The binder covered a mostly helical surface of the target, a putative S-adenosyl-L-methionine hydrolase from Molineuxvirinae, and reached onto the neighbouring loops. It was a nanobody (VHH), numbered here sequentially along its chain rather than by an antibody scheme. All structures and binding outcomes came from computer prediction, with nothing measured at the bench.

Target sequence: MFNTNAKFIVIASTFRFGASQAANIENHVEAHDTLTAHGFTHKDVLGFYKEDGAEVGNAELSLAIPCTTAAQIKSMARLFCGGYNQDCIAVWNRDSNTLWLADKEGHVFHTCGAMHMSKTLPDTQAWTYTGGFYFYAE

Starting nanobody: QVQLQESGGGLVQAGGSLRLSCAASGSISSIDGMGWYRQAPGKQREFVAISIDEDNFYAGSVKGRFTISRDNAKNTVYLQMNSLEPEDTAVYYCNVNPDKEKYWGQGTQVTVSA

Structure prediction before any mutation:
């Protein structure tokens, strides 16, 4: 699914609450260019999150970014949280098969659980869709 | 309230260099990032560079030619622009991102002649 040997996959978005669709797409394209310029491979994915008690969730364009070191993860936290004002980034540790959330300093503050893959829409509060599969943690 | 003062723009021949400065003042409790955007005539404003903590990020079109740095004691960000090309002609805007709010300067014109 991900064509990489990297230990970690960072999953993050540049979409901002209240921004126009055009501005959100522009930020996404900008992040693409920046990641490429800095030697990070990356892939478009669709991210979904439904808040507790909400009737509907939200889907938004996101990026999956292979990372091999903690320093790279910290740089991605700075870029998305500091540069694109996101609350956190998601980090999939592929060795332990665990999904984490990390803050703008790159500190893990939440463990979402083990990552699973499904061809059908999962009944979960969050998932990532790419390559015909849904990825979700529990 | 944040006020931004850009300086250092001007006219330069291709291959030349310029150094932009931007000082932030006012009620600044924290600054996550300080950076530069630019807008050429007839184009949308585009990202150039940003300094966040110990990391610097650059747009692909300027990486290797431009260097961002900052002096946190003075709340000042710099952009050293080398090997300038006519395509770098634009109004350059300073930006600071304290917490969840972005503040912009009034811009400084950079013109690169062939």
């Amino acid at each position: 699914m991900f064509n990489t040997n990297a230990k970690f996959i960072v999953i993050a978005s540049t979409f901002r609450f209240g921004a126009s669709q055009a501005a959100n797409i522009e930020n996404h394209v900008e992040a693409h260019d920046t990641l490429t310029a800095h030697g990070f491979t990356h892939k478009d994915v669709l991210g979904f999150y439904k808040e507790d008690g909400a009737e509907v969730g939200n889907a938004e364009l996101s990026l999956a970014i292979p990372c091999t070191t903690a320093a790279q993860i910290k740089s991605m936290a700075r870029l998305f949280c500091g540069g694109y004002n996101q609350d956190c980034i998601a980090v999939w540790n592929r060795d332990s098969n665990t999904l984490w959330l990390a803050d703008k300093e790159g500190h893990v503050f939440h463990t979402c659980g083990a990552m699973h893959m499904s061809k059908t829409l999962p009944d979960t509060q969050a998932w990532t869709y790419t390559g015909g599969f849904y990825f979700y943690a529990e | 309230q944040v006020q931004l003062q850009e300086s250092g723009g001007g006219l330069v021949q291709a291959g030349g260099s310029l150094r932009l400065s931007c000082a932030a003042s006012g009620s600044i409790s924290s600054i996550d990032g300080m950076g530069w955007y630019r807008q050429a005539p007839g184009k949308q404003r585009e990202f150039v560079a940003i300094s966040i903590d110990e990391d610097n990020f650059y747009a692909g079109s300027v990486k290797g030619r431009f260097t961002i740095s900052r002096d946190n004691a003075k709340n000042t960000v710099y952009l050293q622009m080398n090997s300038l090309e006519p395509e770098d002609t634009a109004v350059y805007y300073c930006n600071v991102n304290p917490d969840k709010e972005k503040y912009w300067g009034q811009g400084t014109q950079v013109t690169v002649s062939a």

At the start, the binder's CDR2 lay over the target's T34, H38, S75, R78, L79 and G82. Its framework met the target's E30, D33, A37 and H38, while CDR1 reached K104 and CDR3 reached G82. Each candidate was an edit of the reference, meaning the best design up to that point, and was compared with it.

## Candidate 1: N56->R

N56->R, in CDR2, came out ahead in the prediction and became the reference. Asparagine and arginine both only grazed the target's H38, so direct contact did not explain the gain. Elsewhere, the binder's E54 settled against the target's R78, and its E101 gained a hydrogen bond to the target's S20. The benefit may have been indirect.

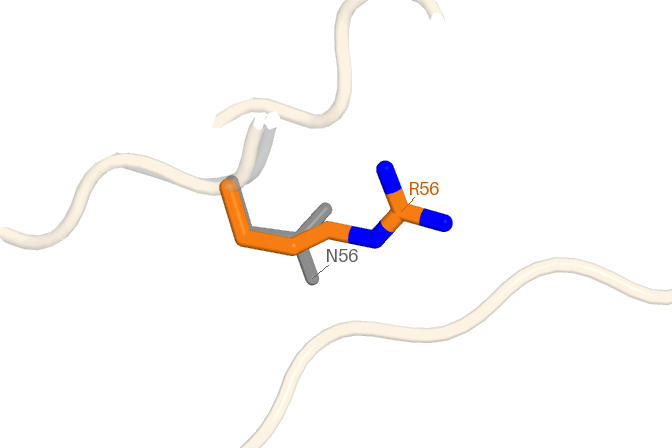
N56->R, with no target residue near enough to draw; close-ups show the old side chain in gray, the new in orange and target residues in blue. Each close-up shows one of several predicted models, with close polar atoms joined by dashes; the description keeps to bonds found in a majority of the models.

## Candidate 2: P98->M

With P98->M in CDR3, the design came out ahead in the prediction, and the edit was carried forward. Proline had brushed the target's G82 and G83, whereas methionine made no lasting contact. However, the binder's N97 now hydrogen-bonded to the backbone of both glycines, and its Y37 to the target's E30. The binder's K100 lost a salt bridge to E30, and E101 lost its bond to S20. Removing the rigid proline may have let the loop position N97 better.

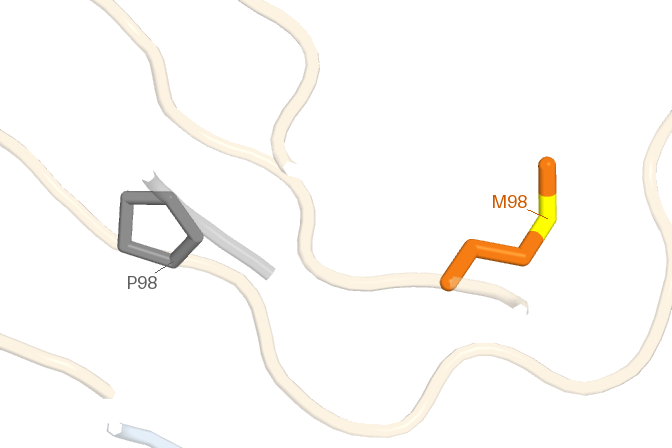
P98->M, with the old binder laid onto the new pose and no target residue near enough to draw.

## Candidate 3: I52->S

I52->S in CDR2 fell far behind in the prediction. Isoleucine had rested against the target's R78 and G82, and with serine the binder could not be placed reliably. A small polar side chain probably left that space unfilled, giving up nonpolar contact with the arginine's stem and the glycine's exposed backbone.

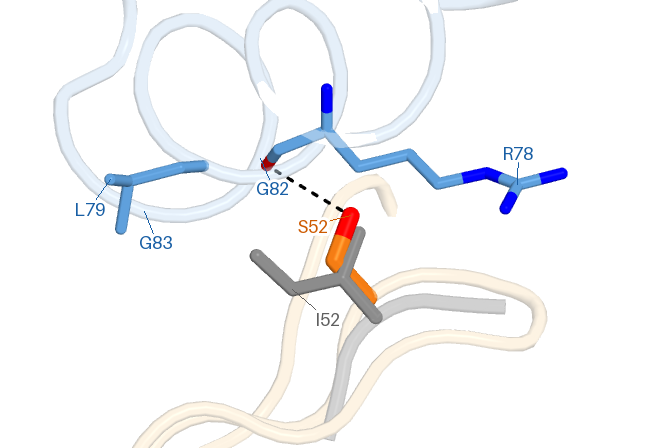
I52->S with the target's R78, L79, G82 and G83.

## Candidate 4: Y58->I

Y58->I, also in CDR2, left the design far behind in the prediction. The backbone hydrogen bond from this position to the target's H38 survived, so the contacts did not account for the loss. Tyrosine may have mattered more for supporting the binder's own structure.

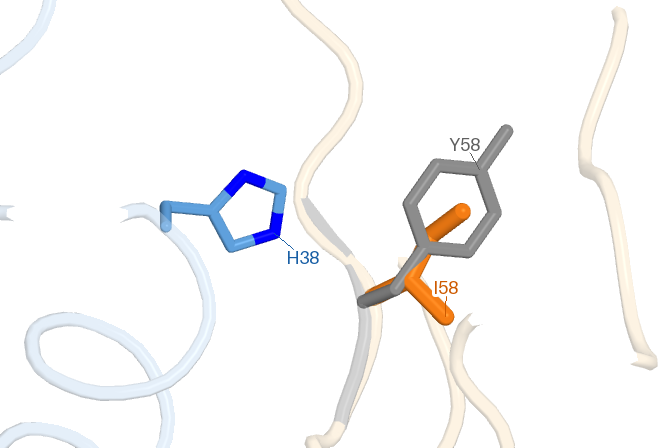
Y58->I with the target's H38.

## Candidate 5: K102->R

K102->R in CDR3 came out about level in the prediction, and the reference kept its lysine. That lysine had hydrogen-bonded to the backbone of the target's G83. Arginine instead lay against the target's R16, bringing like charges together. The added contact may have roughly offset the repulsion and the lost bond.

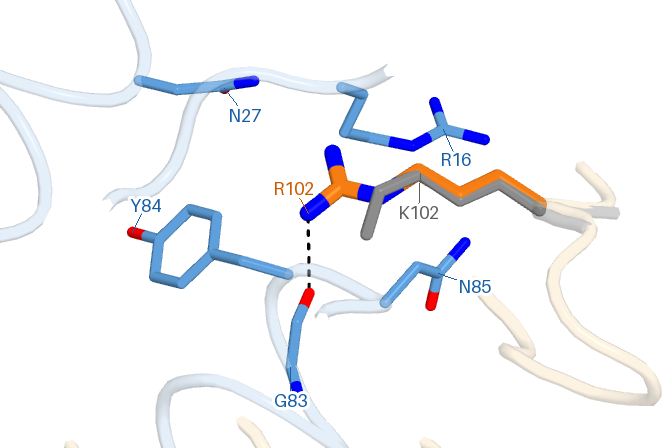
K102->R with the target's R16, N27, G83, Y84 and N85.

## Candidate 6: Y58->E

For Y58->E, the prediction put the candidate far behind. The backbone bond to the target's H38 remained, but the binder shifted. Its Y37 and F47 left the target's E30, with Y37 bonding instead to the backbone of G82 and G83. The binder's Q44 traded a hydrogen bond to the target's E26 for contact with A23. Replacing the aromatic ring with a charge apparently disturbed how the framework sat.

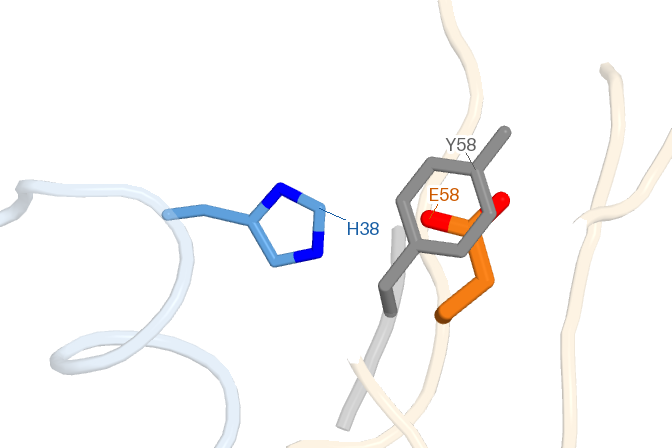
Y58->E with the target's H38.

## Candidate 7: Y58->G

Y58->G came out far behind in the prediction. Glycine also kept the backbone bond to the target's H38. With nonpolar, acidic and minimal replacements all faring badly, the tyrosine side chain seemed to contribute something that the target contacts did not reveal.

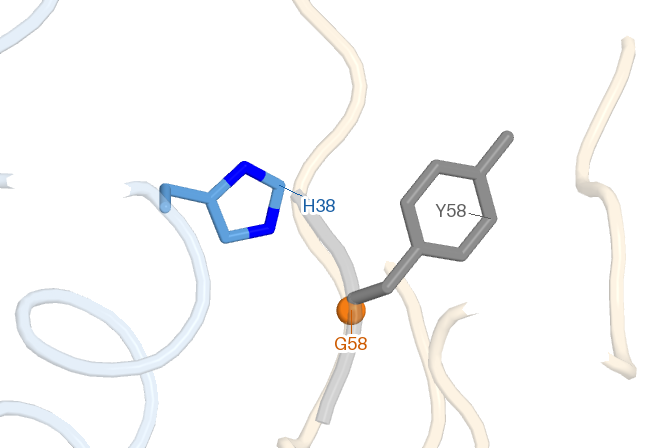
Y58->G with the target's H38.

## Candidate 8: I52->F

The I52->F candidate finished far behind in the prediction, with no dependable binding arrangement. Phenylalanine kept the nonpolar character, but its rigid ring was probably too bulky for the space isoleucine occupied beside the target's R78 and G82. Together with the serine result, this suggested a narrow size tolerance.

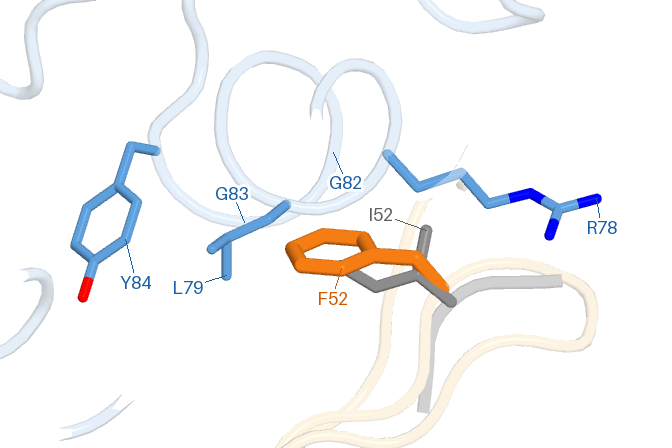
I52->F laid onto the earlier design's pose, with the target's R78, L79, G82, G83 and Y84.

## Candidate 9: G33->Q

G33->Q in CDR1 put the design far behind in the prediction. Glycine had made only glancing contact with the target's G82, yet glutamine left the binder's placement uncertain. The absence of a side chain may have been what let the two surfaces approach closely.

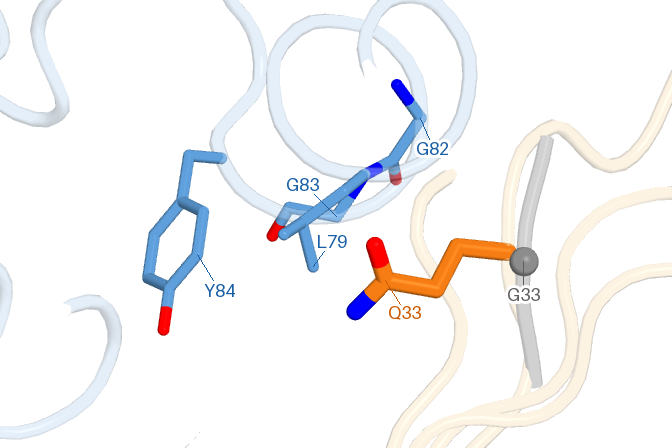
G33->Q laid onto the earlier design's pose, with the target's L79, G82, G83 and Y84.

## Candidate 10: R56->I

After R56->I, the candidate trailed far behind in the prediction. Isoleucine skimmed the target's H38 just as arginine and asparagine had, so the contacts offered no explanation. The position may suit a polar side chain, or a branched one may have strained CDR2.

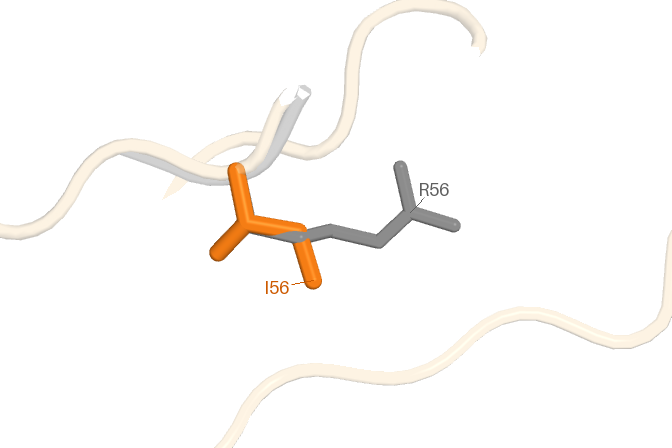
R56->I, with no target residue near enough to draw.

## Candidate 11: D55->Y

D55->Y in CDR2 landed far behind in the prediction. Aspartate had nestled against the target's S75 and R78, with a hydrogen bond to the former and a salt bridge to the latter. Tyrosine touched both and reached the target's K74, but made neither bond, and the binder's E54 also lost its salt bridge to R78. Broader contact apparently could not replace a well-placed negative charge.

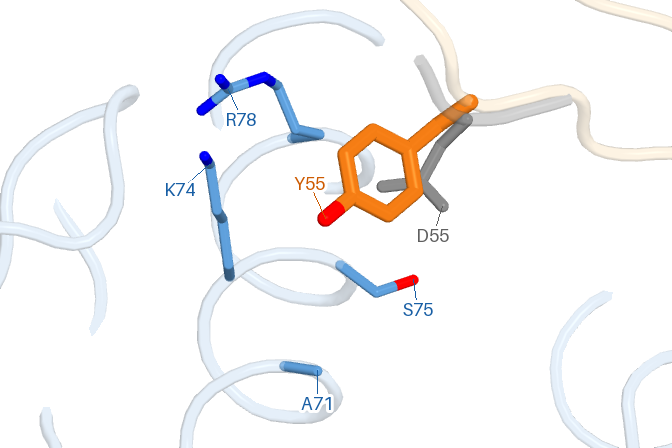
D55->Y with the target's A71, K74, S75 and R78.

## Candidate 12: N97->F

The prediction placed N97->F, in CDR3, far behind the reference. Asparagine had hydrogen-bonded to the backbone of the target's G82 and G83, and phenylalanine yielded no trustworthy complex. Its ring could not form those bonds and may also have crowded the site.

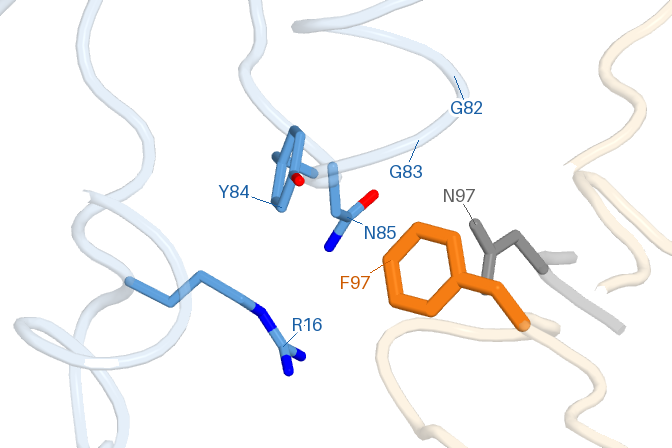
N97->F with the target's R16, G82, G83, Y84 and N85.

## Candidate 13: D53->G

D53->G in CDR2 came out ahead in the prediction and was adopted into the reference. Aspartate had leaned on the target's R78 and formed a salt bridge with it, while glycine scarcely reached it. The binder's E54 lost its bridge to R78 as well, so the contacts did not explain the improvement. With the binder's D55 still paired to R78, glycine may have relieved a crowded run of acids or eased the loop's turn.

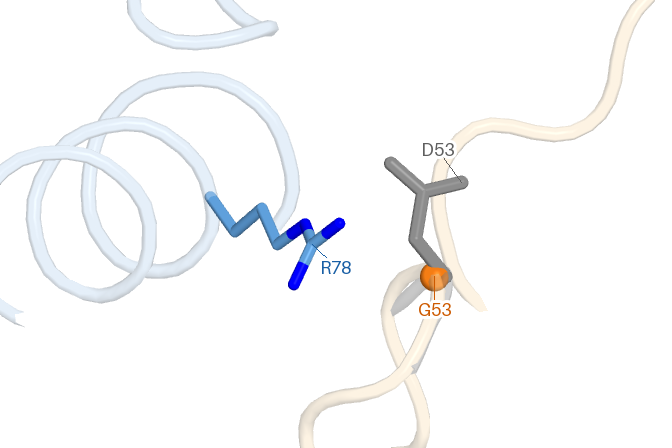
D53->G with the target's R78.

## Candidate 14: D32->Y

With D32->Y in CDR1, the candidate came out behind in the prediction. Aspartate's salt bridge to the target's K104 gave way to a hydrogen bond with that residue's backbone and contact with K104 and E105.

The binder also shifted. Its Y37 gained a bond to the backbone of the target's G83, its Q44 met the target's A23, and its E54 regained the bridge to R78. Meanwhile, the binder's F57 left the target's T34, its N97 lost the bond to G83, and its K100 lost a salt bridge to the target's D87. Accommodating the ring seemed to cost more than it returned.

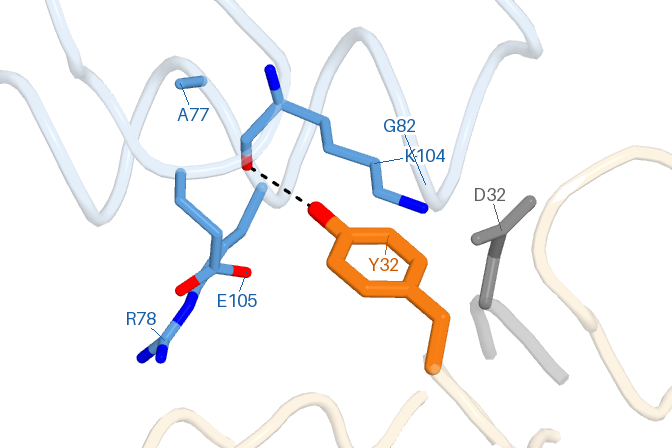
D32->Y with the target's A77, R78, G82, K104 and E105.

## Candidate 15: I52->M

I52->M came out behind in the prediction, though less severely than serine or phenylalanine. Methionine kept contact with the target's R78 and G82 and extended to G83, and the binder's D32 lay closer against the target's K104. However, the binder's N97 lost its bond to G83. The flexible side chain probably fitted the space but intruded on that hydrogen bond.

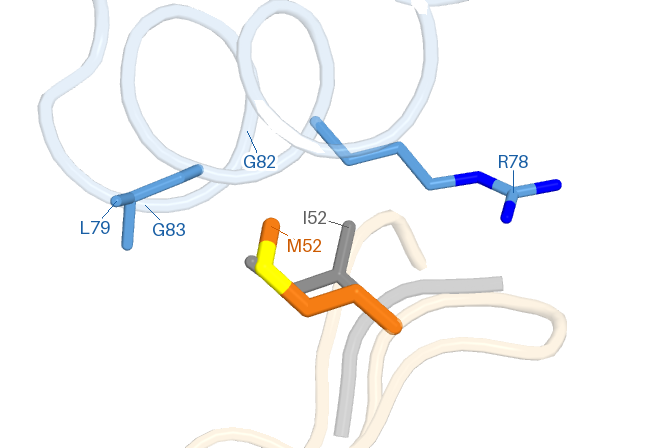
I52->M with the target's R78, L79, G82 and G83.

## Candidate 16: F57->R

F57->R in CDR2 dropped far behind in the prediction, and no reliable docking emerged. Phenylalanine had covered the target's T34, H38, S75 and L79. A charged, flexible arginine was probably a poor substitute for a flat ring on this uncharged patch.

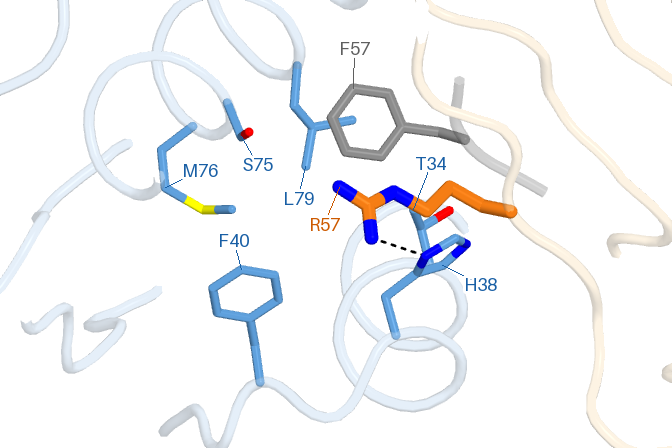
F57->R with the target's T34, H38, F40, S75, M76 and L79.

## The resulting design and what the predictions favor

The best design was candidate 13, carrying N56->R + P98->M + D53->G. It came out far ahead of the starting nanobody in the prediction, with a confidently modelled interface.

Final nanobody: QVQLQESGGGLVQAGGSLRLSCAASGSISSIDGMGWYRQAPGKQREFVAISIGEDRFYAGSVKGRFTISRDNAKNTVYLQMNSLEPEDTAVYYCNVNMDKEKYWGQGTQVTVSA

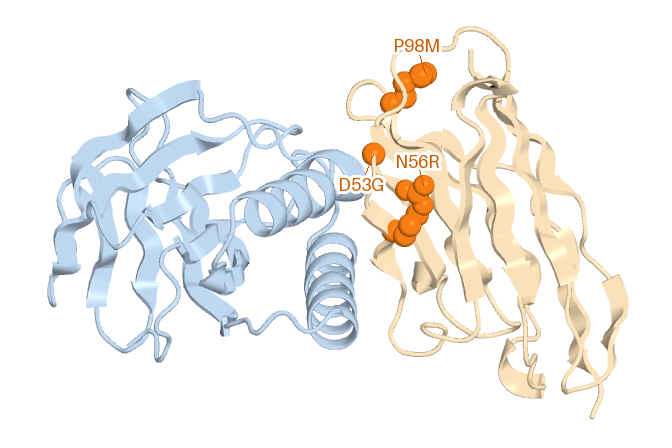
The whole final complex, with the target in pale blue, the binder in pale orange and side chains that differ from the start as orange spheres.

The predictions favored a binder with an aromatic F57 on the target's T34, H38, S75 and L79, and a medium-sized, branched, nonpolar I52 against R78 and G82. They also favored compact polar groups at specific sites: the binder's D55 at the target's S75 and R78, D32 at K104, and N97 at the backbone of G82 and G83. Large rings at 32, 52, 55 or 97, serine at 52 and arginine at 57 all lowered predicted binding.

Around that core, the binder's Y37 and F47 met the target's E30, Q44 met E26, G60 met D33, K63 met A37 and H38, and K100 met D87. None of these was edited, so their individual worth remained untested. Binder position 102 accepted lysine or arginine about equally.

The predictions also favored keeping the binder's G33 and Y58, with arginine at 56, methionine at 98 and glycine at 53, although none made substantial side-chain contact with the target. They argued against treating such positions as free to change, and against assuming that more salt bridges to the target's R78 would make a better binder.